User: What surface does this minibinder cover on its target, a bacterial YgjP-like metallopeptidase domain-containing protein?

Target: MITLTDKEERWKNNEDLKNAVTQWCDRIQVDVKEIQIRQMKRKWASISTNGRLTLNSELLDIPRELGEFVIVHELVHLIVPNHSKLFKCFMMAHLPDWEEREKRLKLQ

Starting binder: MTVLEEVFARLEEARDMSKEEKRVVAEELKAMIEASDTLSEDTKEILEELLVVFLDYPKEIVYRQLPFVKGVLQ

Backbone model:
Amino acid sequence: MITLTDKEERWKNNEDLKNAVTQWCDRIQVDVKEIQIRQMKRKWASISTNGRLTLNSELLDIPRELGEFVIVHELVHLIVPNHSKLFKCFMMAHLPDWEEREKRLKLQ
Amino acid sequence: MTVLEEVFARLEEARDMSKEEKRVVAEELKAMIEASDTLSEDTKEILEELLVVFLDYPKEIVYRQLPFVKGVLQ
């Protein structure tokens, strides 16, 4: 099935994703020790207790804005481990349209 | 100073306190937050969750985050 997102800007390659992680880490003022990109079965991303961020390589196939949501969502978990009102407060601070992006991601 | 401004000022002042001293600060701030008639219920809930994070997580990452939370709540 041809994806419905072909009309939107895409990520160029893995380096593009890694650069965005670095930029978002600077903006949010958190740190990751390692960025890994690989295919994942049921997740867009994960973050380990050791500070390794793993991104699903399938992010290259969806709109850039959705990958940004995935990155910010995982980085904020370094601060707030659950999806509380405080988590949402941080999401609003850094990505004000995050709820709309989340809904779009679920349709992928 | 507003209650909101005082909460954040007190958290910044507590940066180098011991864990036990921080627990006392958090208890005092929780009482102040709960007693406020100017803070919305959502803001109270967010601030009380922030106090939990304040006690549980590495000091530096929490203190870097305070301006972002304050900015959203103002």

Expert: It covers a mostly helical patch, where the target's I28, I79, L86, C89, F90 and A93 offer nonpolar surface alongside Q29, D31, K85 and H94. The binder meets it mainly with its third and fourth helices. Every structure here, and every rise, fall or lack of change in binding, is computed rather than measured. Each trial is compared with the parent, the best design up to that point.

User: The first trial is E45K, in the binder's third helix. The glutamate lies against target K85 and forms a salt bridge with it. What happens?

Expert: Computed binding goes up sharply, and E45K is carried forward. The lysine still touches K85, without the salt bridge, and binder V69 picks up target C89. These contacts do not readily explain so large a gain from placing like charges together.

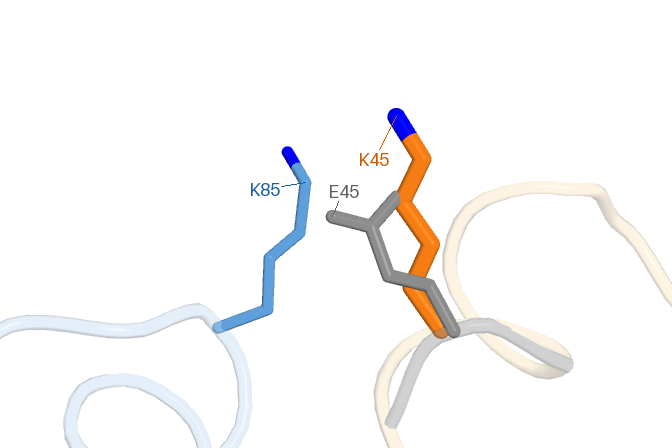
E45K beside target K85, with the old side chain gray, the new one orange and target residues blue. Throughout, dashed lines are the polar contacts of just the one model drawn; some don't hold up in repeat predictions, and the text doesn't count them.

User: What about Q65Y with F68H, in the fourth helix? Q65 hydrogen-bonds to the target backbone at I28 and Q29 and touches I79 and F90. F68 rests on target I28, Q29, F90 and H94.

Expert: Computed binding goes far down, and no reliable pose emerges. Tyrosine may be too bulky for the glutamine's site, and histidine is more polar than phenylalanine, but either substitution could be responsible.

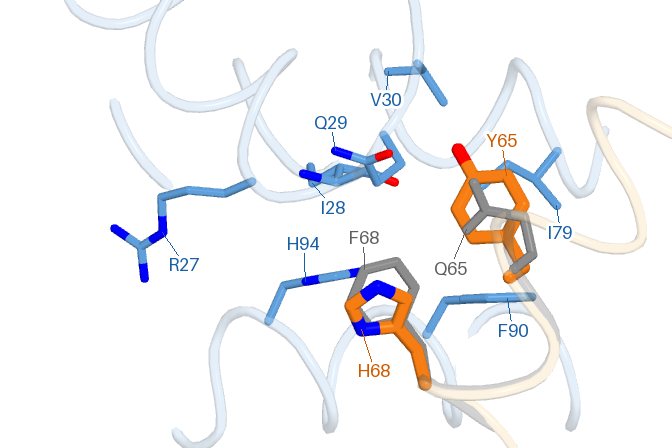
Q65Y and F68H laid onto the parent's pose, near target I28, Q29, F90 and H94.

User: Next come E49Q and Y57K. In the third helix, E49 hydrogen-bonds to target S84 and the backbone of L86, which it also lies against. Y57, in a loop, touches target I79 and bonds to its backbone.

Expert: Computed binding goes up, so both join E45K in the parent. Q49 keeps the glutamate's contacts and adds a hydrogen bond to the K85 backbone. K57 still touches I79 but bonds to the backbone of target L78. The revised hydrogen bonds may help, though neither substitution can be credited alone.

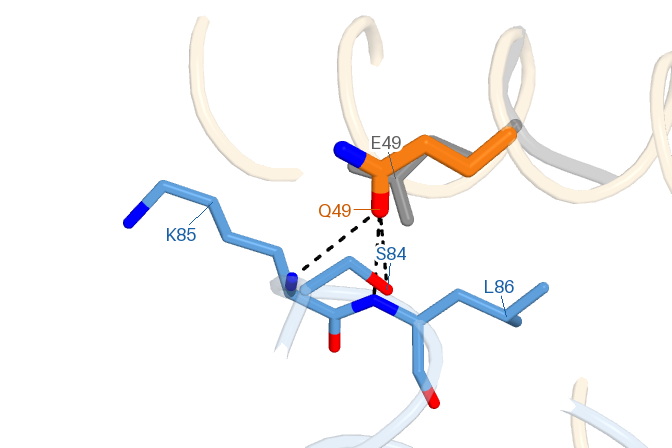
E49Q with target S84, K85 and L86.

User: And F68M? In this parent, the ring sits against target Q29, F90 and H94.

Expert: It sends computed binding steeply down. Methionine touches F90 and A93 but neither Q29 nor H94. Binder R64 also loses its salt bridge to target D31, and binder Q65 its bond to the Q29 backbone. A flat, rigid ring probably supports these neighbors in a way a flexible chain cannot.

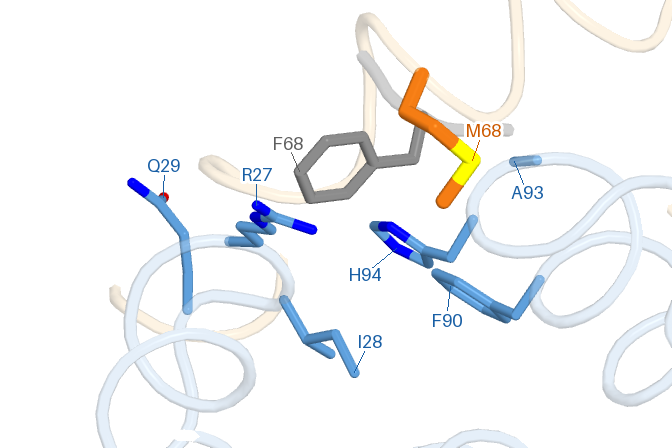
F68M among target Q29, F90, A93 and H94.

User: What does Q65K do, replacing the amide that bonds to the backbone of target I28 and Q29?

Expert: Computed binding goes down a long way, leaving the binder's placement uncertain. An amide can both donate and accept hydrogen bonds, whereas lysine only donates and would bring a charge close to nonpolar target I79 and F90. That mismatch is a plausible cause.

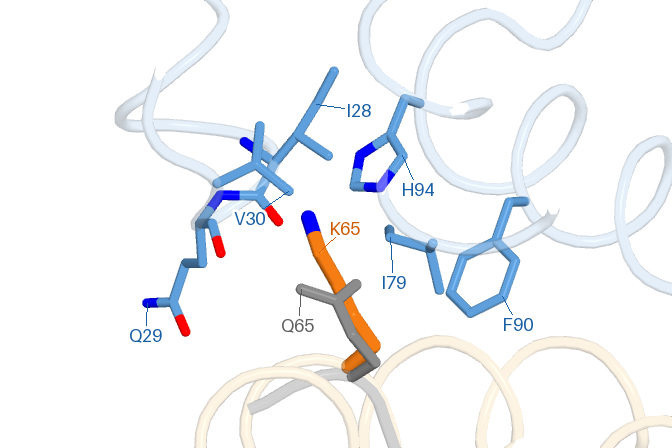
Q65K laid onto the parent's pose, near target I28, Q29, I79 and F90.

User: How about Q49I? The glutamine bonds to target S84 and the backbone of K85 and L86, and leans on L86.

Expert: There is a large drop in computed binding, with no dependable pose. Isoleucine's side chain cannot form hydrogen bonds, so it would likely leave these polar groups without a partner.

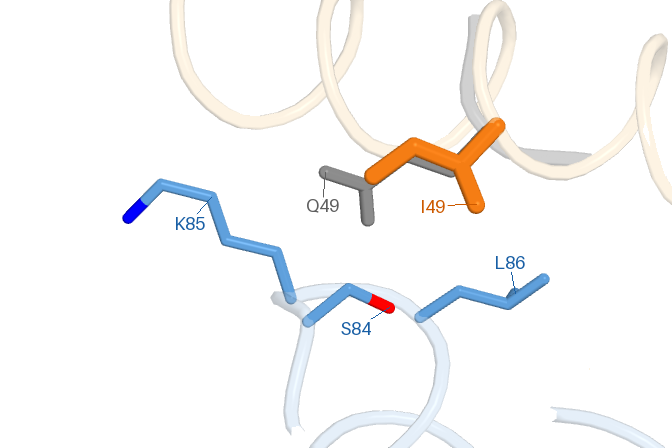
Q49I beside target S84, K85 and L86.

User: D42Q changes a third-helix aspartate that touches target K85 and makes a salt bridge with it. How does that fare?

Expert: Computed binding goes down heavily. The binder adopts a different pose, with Q42 bonding to the backbone of target I79. The charge pair with K85 may help hold the original arrangement.

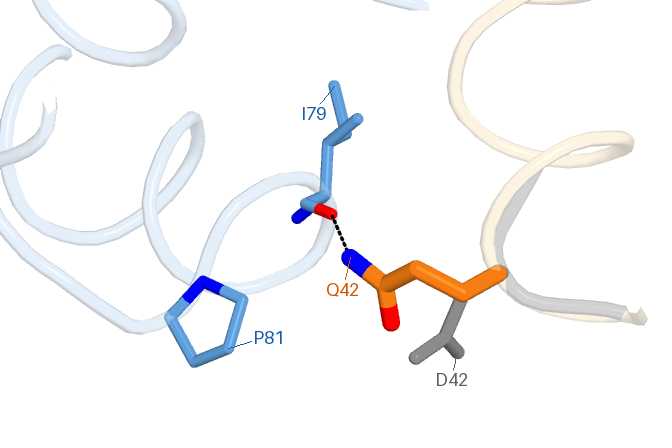
D42Q near target I79 and P81, with the parent laid onto the new pose.

User: Then K57L, where the lysine bonds to the backbone of target L78 and touches I79?

Expert: Computed binding is essentially unchanged, and the parent keeps K57. Leucine retains the I79 contact without the hydrogen bond, while binder L50 and V53 gain contact with target L86. The bond seems dispensable, or the added packing makes up for it.

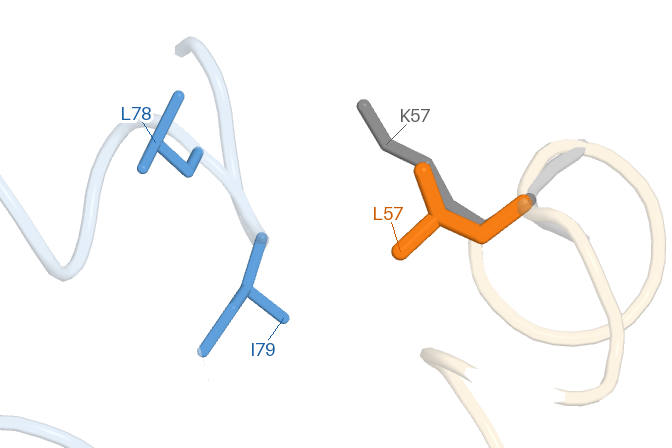
K57L beside target L78 and I79.

User: What if F68R puts arginine where the ring meets target Q29, F90 and H94?

Expert: Down goes computed binding, by a wide margin. Arginine touches only H94. Binder L50 gains target L86, but binder V69 loses it, and binder K57 and Q65 lose their bonds to the L78 and Q29 backbones. As with methionine, removing the ring appears to unsettle other contacts.

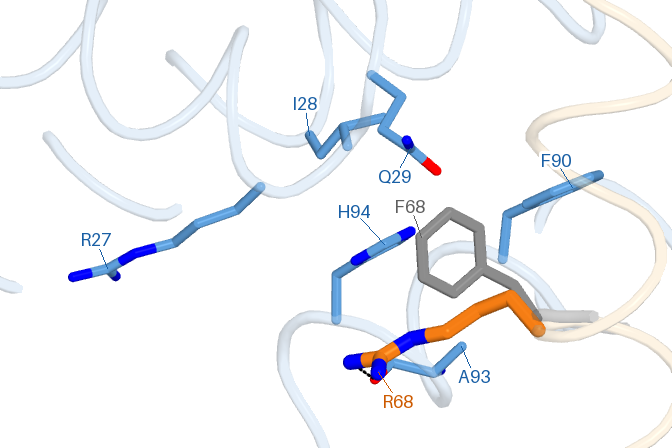
F68R among target Q29, F90, A93 and H94.

User: And D42W together with F68R, replacing both the salt bridge to target K85 and that same ring?

Expert: Computed binding again goes far down, this time without a credible pose. F68R is already damaging alone, so the trial says little about tryptophan at binder position 42.

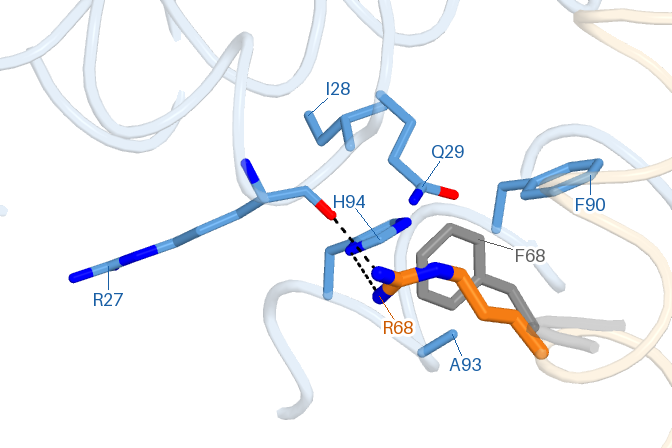
F68R, from the pairing with D42W, near target Q29, F90 and H94.

User: Q65V and V72I both fall in the fourth helix. Q65 bonds to the backbone of target I28 and Q29, and V72 rests on target C89 and A93. What follows?

Expert: A steep fall in computed binding. The pose shifts, with V65 on C89 and F90, and I72 on C89 alone. Binder Q49 trades its bond to the K85 backbone for one to target N82, binder K45 and I46 lose packing, and V53 and E60 gain some. Losing the amide could explain the shift, but V72I is not tested separately.

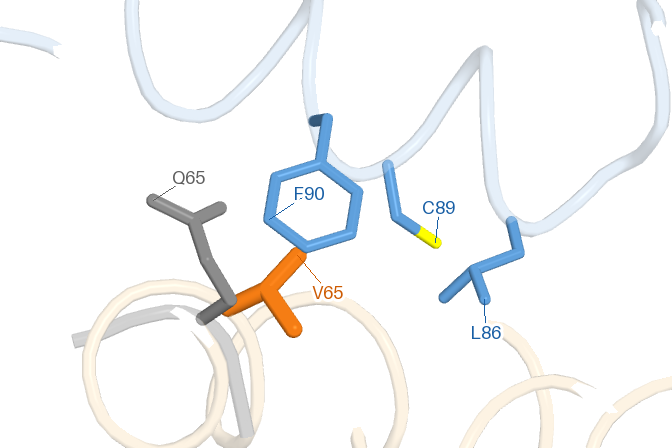
Q65V near target L86, C89 and F90, with the parent laid onto the new pose.

User: What about Q65L alone, given that the glutamine touches target I79 and F90 besides making its backbone bonds?

Expert: Computed binding goes down markedly. The binder sits in another pose, where leucine touches target C89. Leucine is close to glutamine in size, which suggests that bulk cannot stand in for the hydrogen bonds.

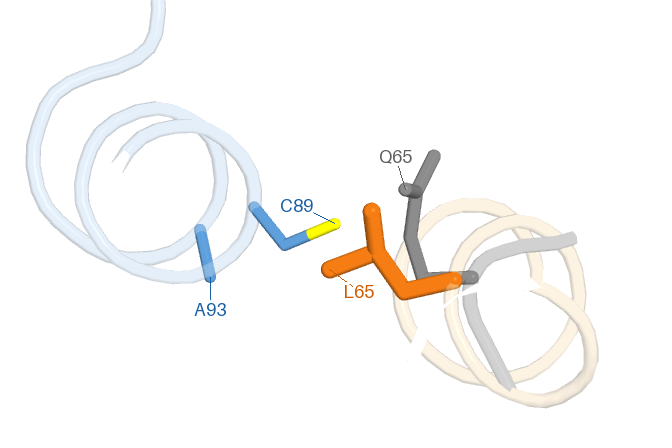
Q65L near target C89 and A93, with the parent laid onto the new pose.

User: Now take K45E with Q49D. K45 touches target K85, and Q49 bonds to target S84 and the backbone of K85 and L86.

Expert: Computed binding stays about level, and the parent stands. E45 restores the salt bridge. D49 keeps the S84 and L86 contacts but lacks the K85 backbone bond, while binder L50 and V53 reach L86. A shorter polar residue seems tolerable at 49, although the two substitutions could offset each other.

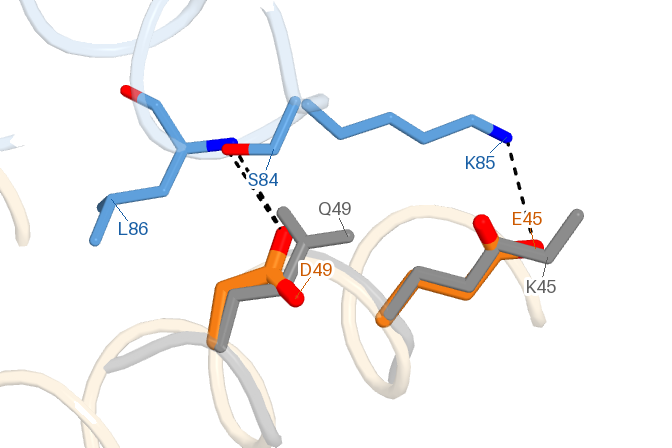
Q49D and K45E beside target S84, K85 and L86.

User: And K45E with Q65R, changing the lysine against target K85 and the amide bonded to target I28 and Q29?

Expert: This pair takes computed binding far down, and no pose can be trusted. Arginine's length and charge are the likelier cause, since other substitutions at 65 also fare poorly, but the trial does not isolate it.

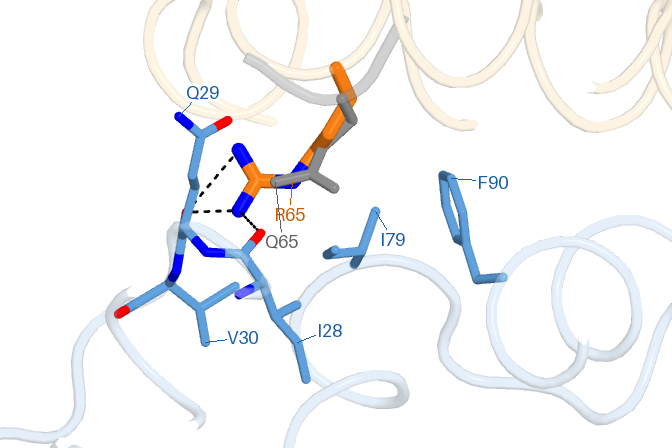
Q65R near target I28, Q29, I79 and F90.

User: How do F68Y and V69R do? F68 meets target Q29, F90 and H94, and its neighbor V69 sits on target L86, C89 and F90.

Expert: Computed binding goes down greatly, with no convincing placement. Arginine would put a long, charged chain on a nonpolar patch, a likely problem. Whether tyrosine alone is tolerated at 68 remains open.

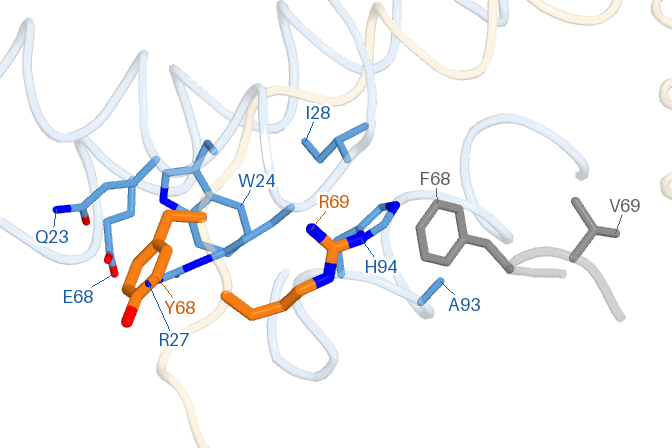
F68Y and V69R laid onto the parent's pose, near target R27, I28, A93 and H94.

User: What of K45E with K57A? K45 touches target K85, while K57 touches target I79 and bonds to the L78 backbone.

Expert: Computed binding goes down. E45 regains its salt bridge, but alanine makes no lasting contact with the target. Since leucine is tolerated at 57, lost packing on I79 may matter, though K45E could contribute too.

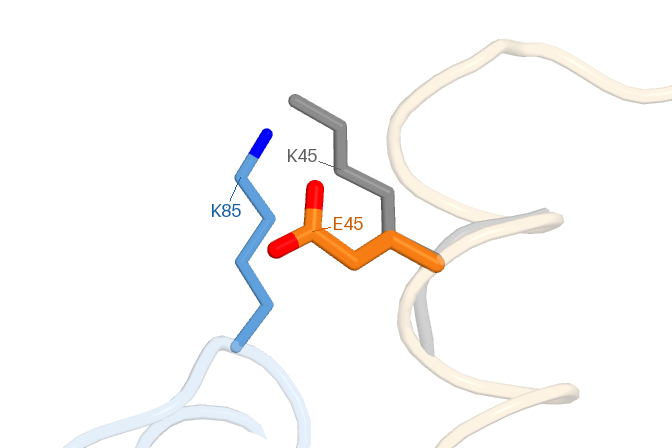
K45E beside target K85.

User: Then Q49E and K59R? Q49 has its bonds to target S84, K85 and L86, and K59, in the fourth helix, has no persistent target contact.

Expert: Computed binding holds roughly steady, so neither is kept. E49 makes the same contacts as glutamine, R59 still finds no steady partner, and binder V69 loses target C89. Hydrogen bonding seems to matter more than charge at 49.

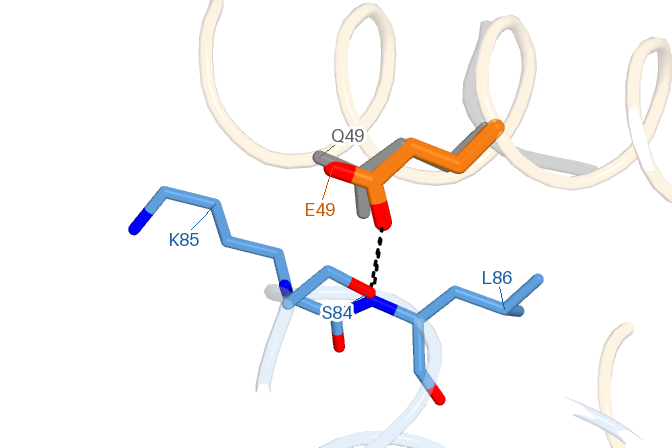
Q49E with target S84, K85 and L86.

User: I46F replaces a third-helix isoleucine nestled against target K85, L86 and C89. What is the result?

Expert: Computed binding goes down sharply, and the pose is unresolved. Both side chains are hydrophobic, so the larger ring probably does not fit the space.

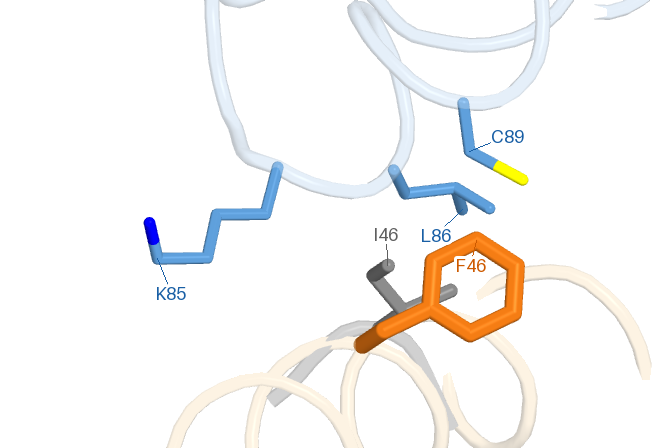
I46F laid onto the parent's pose, near target K85, L86 and C89.

User: And K57Y with R64K? K57 contacts target L78 and I79. R64, in the fourth helix, touches target Q29 and forms a salt bridge with D31.

Expert: The result is a large decline in computed binding. The pose shifts, and neither new residue holds a target contact. Tyrosine at 57 touches I79 in an earlier parent, so suspicion falls on lysine's shorter reach at 64, though this is not isolated.

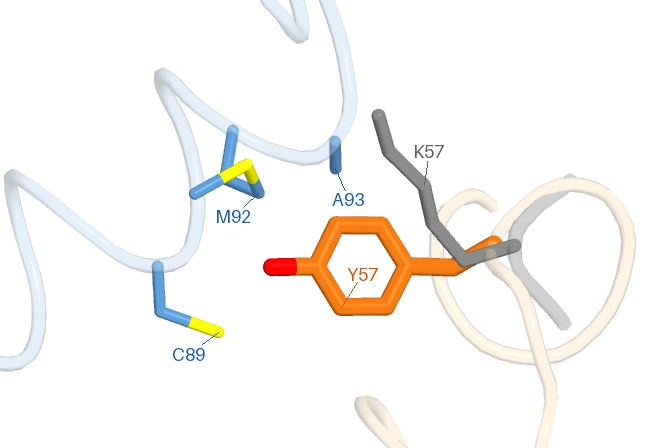
K57Y near target C89, M92 and A93, with the parent laid onto the new pose.

User: Which design comes out best overall?

Expert: The one carrying E45K, E49Q and Y57K. Its computed binding is far above the start's, and its interface is predicted with confidence.

Final binder: MTVLEEVFARLEEARDMSKEEKRVVAEELKAMIEASDTLSEDTKKILEQLLVVFLDKPKEIVYRQLPFVKGVLQ

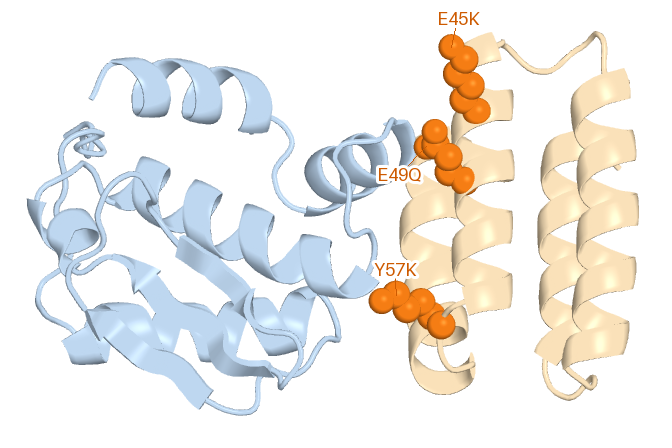
The final complex, with the target pale blue, the binder pale orange and side chains that differ from the start as orange spheres.

User: So what does this target want from a binder?

Expert: In the fourth helix, the predictions favor glutamine at 65 for the backbone of target I28 and Q29, and phenylalanine at 68 against target F90 and H94. They also support keeping binder R64 by target D31, and V69 and V72 on the nonpolar patch around target C89, though those three change only in pairs.

In the third helix, they favor aspartate at 42 for target K85, compact isoleucine at 46, and a hydrogen-bonding side chain at 49 for target S84 and the nearby backbone. Lysine at 45 gives a large predicted gain at first, but its advantage is less clear once position 49 is aspartate. At loop position 57, lysine or leucine can reach target I79.

The predictions argue against replacing the amide at 65 with a charged or nonpolar side chain, removing the ring at 68, neutralizing 42, enlarging 46 or making 49 hydrophobic.